Designing a minibinder against aspartate 1-decarboxylase

The target is aspartate 1-decarboxylase from Pseudomonadota, a bacterial enzyme that converts aspartate to beta-alanine.

Target sequence: MQLNMLKGKLHQARVTQTELEYEGSCAIDLDLLEAVGIHEYEQIHVYNIENGERFVTYAIIGERGSRMISMNGAAAHKCNEGDRVIICAYAGVPESELGEFQPRLAYLDADNRITQRRGSIPLQVA

The site is mostly strands and loops, rich in charged side chains and exposed backbone. The starting binder has 77 residues, arranged as two helices joined by a loop.

Starting binder: LAELRARLAELKAELEREWAAMRVFVAQIKAENGGYLEIERGSPADRAYYASKAISREIIRRIQELEREIEELERQQ

On the target, Glu19, Glu81, Asp83 and Asp111 supply negative charge, Arg14, Arg67 and Arg113 supply positive charge, and Leu20 offers a hydrophobic surface. All structures and binding effects here are computed predictions, not measurements. Each variant makes replacements in the incumbent, the best binder so far, and they carry forward only if the variant displaces it.

1. Think of Lys30 to Glu with Lys53 to Trp as a large downgrade to predicted binding. In the incumbent, Lys30 hydrogen-bonds to the backbone of target His77, while Lys53 hydrogen-bonds to target Thr18 and forms a salt bridge with target Glu81. The variant cannot be placed reliably on the target. Losing the lysines' positive amino groups is a plausible cause, though their effects cannot be separated.

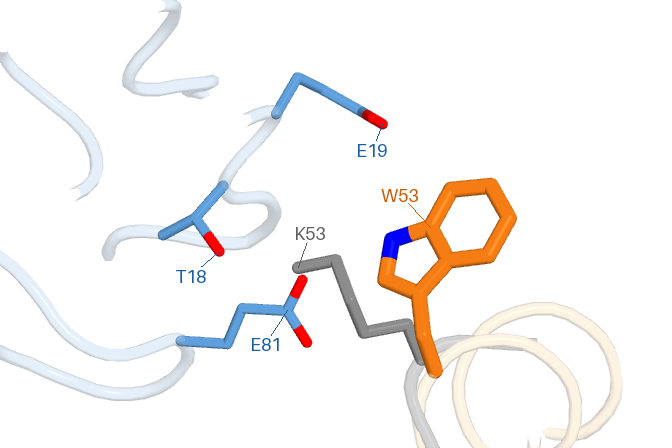
Lys53 to Trp, overlaid on the incumbent's pose, with the old side chain gray, the new one orange and target Thr18, Glu19 and Glu81 blue. Throughout, dashed lines are the polar contacts of just the one model drawn; the text goes by what most predictions agree on, which may be fewer bonds.

2. Leu37 to Gln with Arg41 to Ile yields a binder predicted to grip far less firmly than the incumbent. In the binder's loop, Leu37 rests against target Leu20 and Arg41 grazes target Glu21. No dependable binding arrangement emerges afterward. Polar glutamine may suit the hydrophobic spot poorly, but either replacement could be responsible.

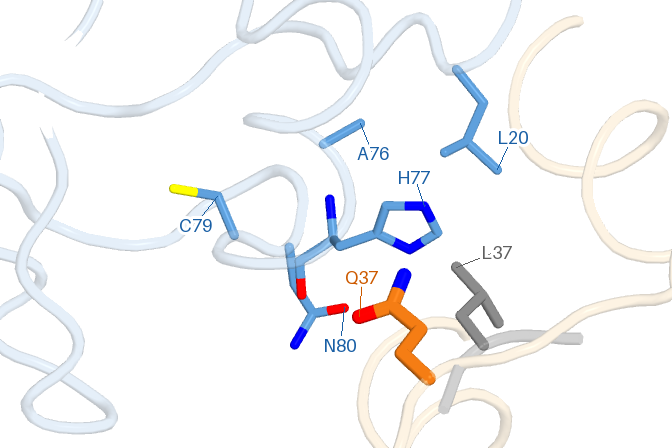
Leu37 to Gln, with target Leu20, His77 and Asn80.

3. If Arg23 to Pro with Lys30 to Glu is tested, it is expected to come out behind the incumbent. Arg23's salt bridge to target Asp83 gives way to a faint touch on target Asn80, and Glu30 cannot supply lysine's hydrogen bond to the target's His77 backbone. Proline may also strain the first helix. New packing elsewhere, including binder Ile39 against target Leu20, apparently fails to compensate.

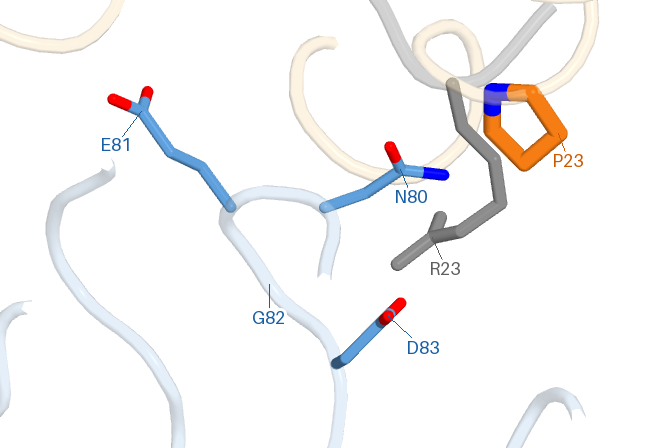
Arg23 to Pro, with target Asn80, Glu81 and Asp83.

4. Changing Lys12 to Phe and Tyr50 to Phe badly hurts predicted binding. The first replacement removes the charge that pairs with target Asp111, and the second takes the hydroxyl from a ring that skims target Leu20 and Glu21. The variant's position on the target is uncertain, so the lost salt bridge is only a suspect.

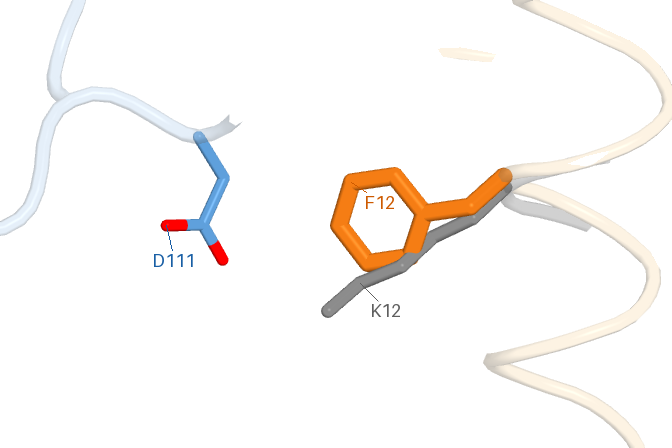
Lys12 to Phe, with target Asp111.

5. For Lys12 to Glu alone, predicted affinity is far lower than the incumbent's. The salt bridge with target Asp111 becomes a close encounter between negative charges, and binder Trp19 loses its packing against target Thr16. This variant isolates position 12 and suggests that its charge matters.

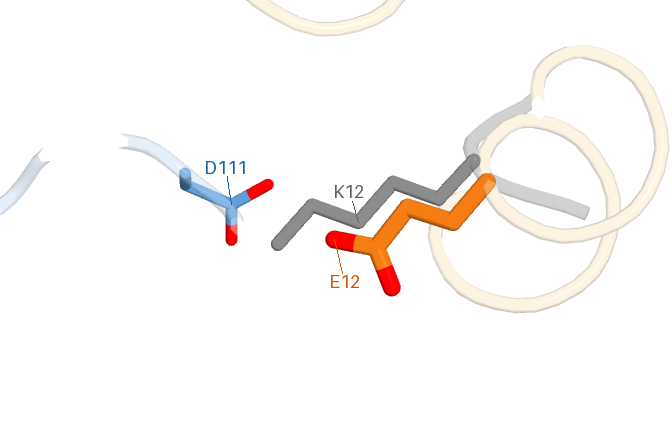
Lys12 to Glu, with target Asp111.

6. Think of Trp19 to Arg with Ile55 to Val as a major step down in modelled binding. The broad tryptophan ring lies across target Arg14, Thr16, Glu81 and Gly82, whereas arginine retains only Glu81 and Gly82. Binder Glu16 also loses its salt bridge to target Arg14. Position 55 has no lasting target contact either way, so the missing ring is the likelier cause.

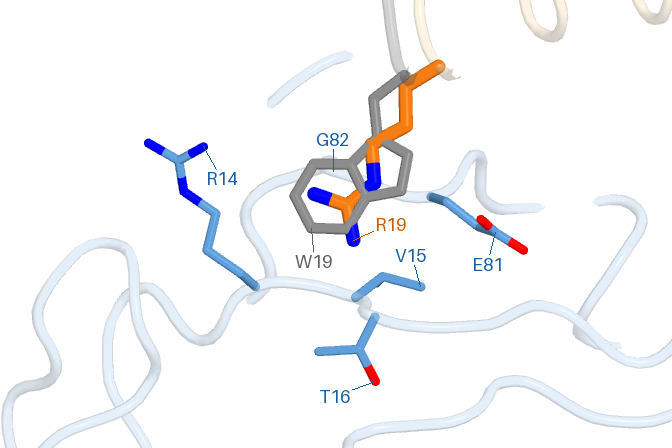
Trp19 to Arg, with target Arg14, Thr16, Glu81 and Gly82.

7. Arg23 to Tyr with Gln64 to Glu gives a binder expected to hold much more loosely than the incumbent. Tyrosine cannot reproduce Arg23's salt bridge with target Asp83, and glutamate lacks the amide with which Gln64 hydrogen-bonds to the backbone of target Ser66. Either loss could matter, and there is no trustworthy complex in which to inspect new contacts.

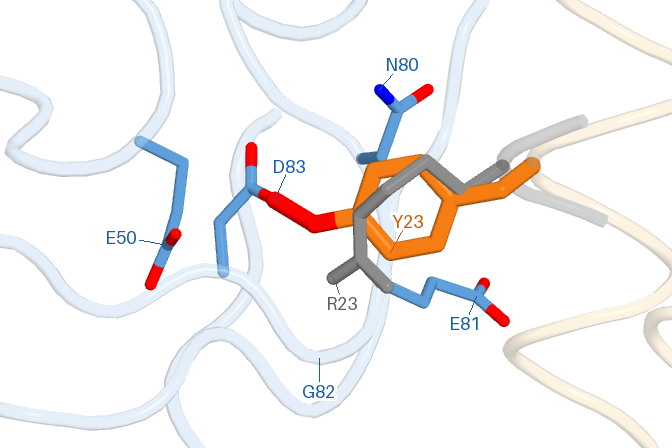
Arg23 to Tyr, with target Asn80, Glu81 and Asp83.

8. If Tyr50 to Leu with Arg57 to Leu is tested, it is predicted to finish far behind the incumbent. Tyr50 only brushes the target, but Arg57 lies against target Gln17, hydrogen-bonds to the target's Thr18 backbone and pairs with target Glu19 and Glu81. The variant finds no convincing placement, probably because leucine offers this acidic patch neither charge nor side-chain hydrogen bonds, although position 50 may contribute.

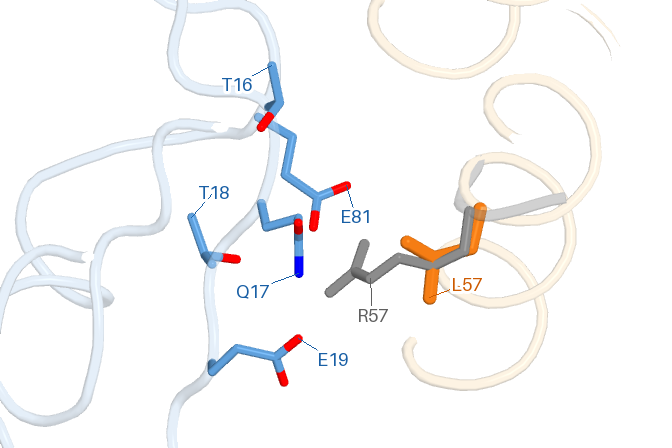
Arg57 to Leu, overlaid on the incumbent's pose, with target Gln17, Thr18, Glu19 and Glu81.

9. Changing Leu37 to Arg and Glu67 to Ala sharply weakens computed binding. Arg37 trades packing against target Leu20 for hydrogen bonds to target Asn80 and the backbone of target Ala76 and Cys79. Ala67 gives up the salt bridges to target Arg67 and Arg113, though binder Glu71 picks up Arg67. Binder Lys30 also lets go of target His77. The new polar contacts seem worth less than those lost.

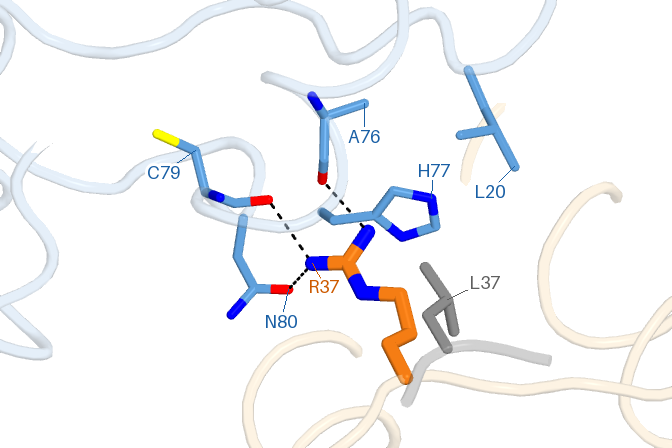
Leu37 to Arg, with target Leu20, Ala76, Cys79 and Asn80.

10. With Trp19 to Arg and Gln64 to Arg, expected affinity falls far below the incumbent's. The ring covering target Arg14 and its neighbours is gone, as is the glutamine that bonds to target Ser66. Added positive charge near the target's arginines may be unwelcome, but the modelled complex is too uncertain to show it.

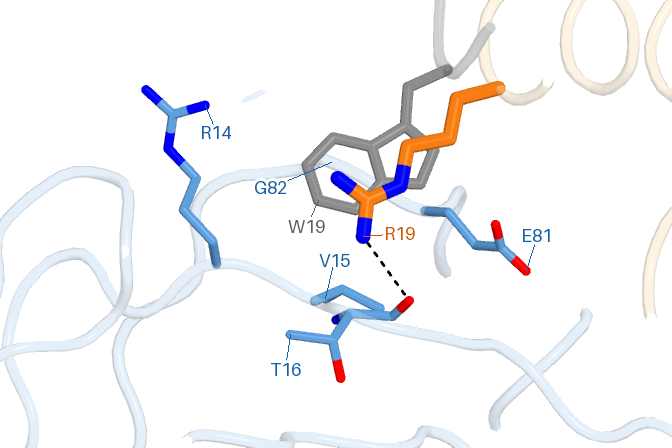
Trp19 to Arg, shown beside target Arg14, Val15, Thr16, Glu81 and Gly82.

11. Think of Leu37 to Ile as an upgrade to predicted binding. Isoleucine keeps the contact with target Leu20, also nestles against target His77, and hydrogen-bonds to that histidine through its own backbone. Binder Tyr36 now leans on His77 too. Branching closer to the backbone may settle the loop into a better fit while keeping it hydrophobic. This variant becomes the incumbent.

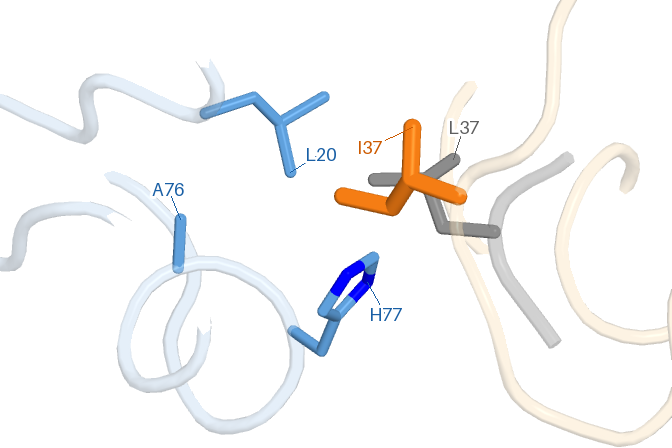
Leu37 to Ile, with target Leu20, Ala76 and His77.

12. Ile37 to Arg with Glu71 to Ser yields a binder predicted to grip far less firmly than the new incumbent. Arg37 bonds to the backbone of target Ala76 but surrenders target Leu20 and His77, and binder Tyr36 leaves His77 as well. Ser71 loses only a glancing contact with target Arg113. As in variant 9, arginine looks a poor substitute for hydrophobic packing, though neither variant isolates it.

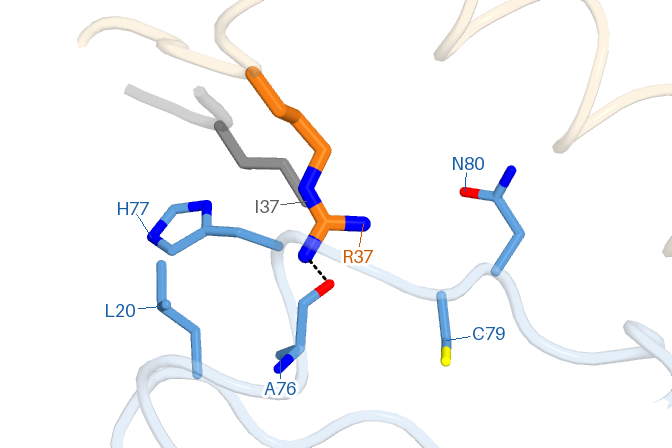
Ile37 to Arg, with target Leu20, Ala76 and His77.

13. If Gly35 to Ser with Glu67 to Leu is tested, it is expected to trail the incumbent. Position 35 makes no consistent target contact before or after. Leu67 merely grazes target Arg67, where glutamate forms salt bridges with target Arg67 and Arg113. That loss probably outweighs a new hydrogen bond from binder Trp19 to target Glu81.

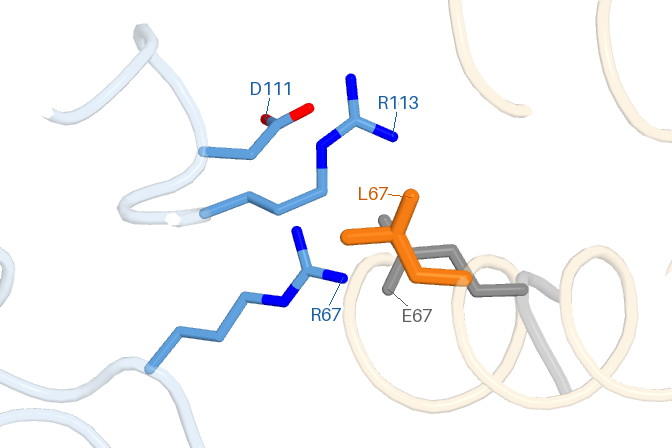
Glu67 to Leu, with target Arg67, Asp111 and Arg113.

14. Changing Arg7 to Leu and Ile60 to Gln helps predicted binding. Ile60 scarcely reaches target Thr16, whereas glutamine's amide hydrogen-bonds to its backbone. Binder Trp19 gains a hydrogen bond to target Glu81, while binder Gln64 loses its bond to target Ser66. Position 7 has no stable target contact in either form, so Gln60 is the likelier contributor, though it is not tried alone. Both replacements join Ile37 in the new incumbent.

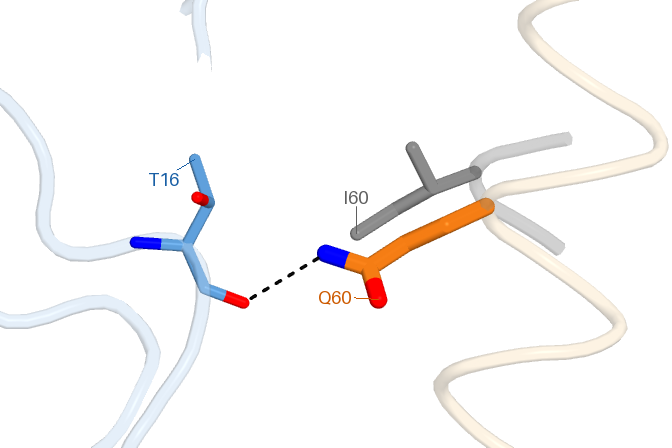
Ile60 to Gln, with target Thr16.

15. For Gly35 to Ser with Tyr49 to Met, computed affinity is much lower than the incumbent's. Tyr49's ring sits against target Leu20, a contact methionine does not maintain, and Ser35 loses glycine's light touch on target His77. The hydrogen bonds from binder Ile37 to target His77 and from binder Arg23 to the target's Glu81 backbone also disappear. Lost aromatic packing, a less flexible loop, or both could explain this.

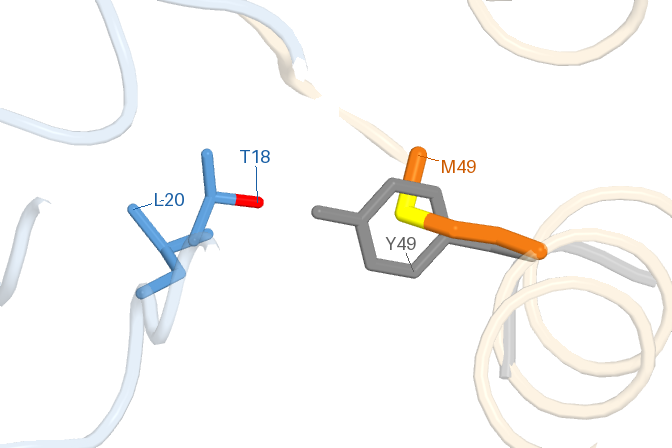
Tyr49 to Met, with target Thr18 and Leu20.

16. Think of Arg41 to His as a steep downgrade to predicted binding. Arg41 only skims target Glu21 and histidine holds no steady contact, which hardly explains so large an effect. Elsewhere, binder Ile39 moves onto target Leu20 and Glu21, binder Ile37 loses its Leu20 packing and its hydrogen bond to target His77, and binder Tyr36 comes off His77. Arg41 may therefore help maintain the loop's shape.

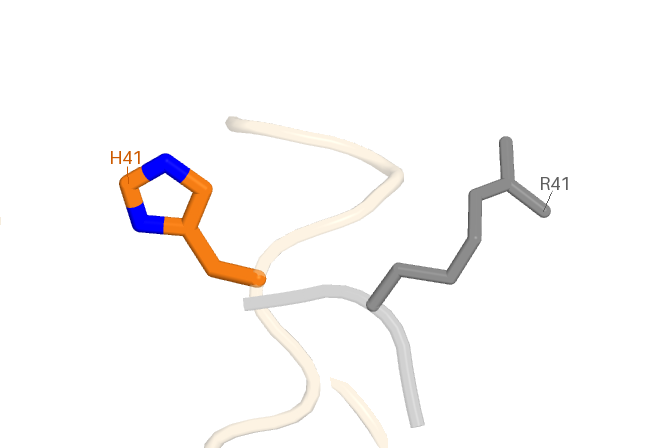
Arg41 to His, with the incumbent overlaid on the variant's pose and no target residue near enough to draw.

The best design overall is variant 14, which carries Arg7 to Leu, Leu37 to Ile and Ile60 to Gln. It is predicted to bind better than the starting binder, and its interface is modelled with confidence.

Final binder: LAELRALLAELKAELEREWAAMRVFVAQIKAENGGYIEIERGSPADRAYYASKAISREIQRRIQELEREIEELERQQ

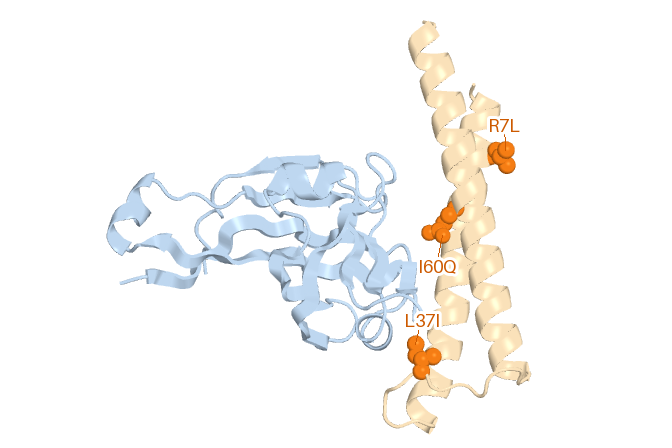
The whole final complex, with the target pale blue, the binder pale orange and the side chains that differ from the start as orange spheres.

The predictions favor a binder that matches this target's charges patch by patch. Positive Lys12 faces target Asp111, Arg23 faces target Asp83, and Lys53 and Arg57 serve the patch around target Glu19 and Glu81. Negative Glu16 meets target Arg14, and Glu67 meets target Arg67 and Arg113. Of these binder positions, only 12 is changed on its own. The target's exposed backbone appears to suit long polar side chains, with binder Lys30 reaching target His77 and binder Gln60 reaching target Thr16.

For packing, the predictions favor a broad aromatic ring at binder position 19, tyrosine at 49 against target Leu20, and isoleucine at 37 against target Leu20 and His77. They argue against reversing or removing paired charges, trading those packing residues for polar ones, and assuming that a loop residue such as binder Arg41 is free to change because it makes so little contact.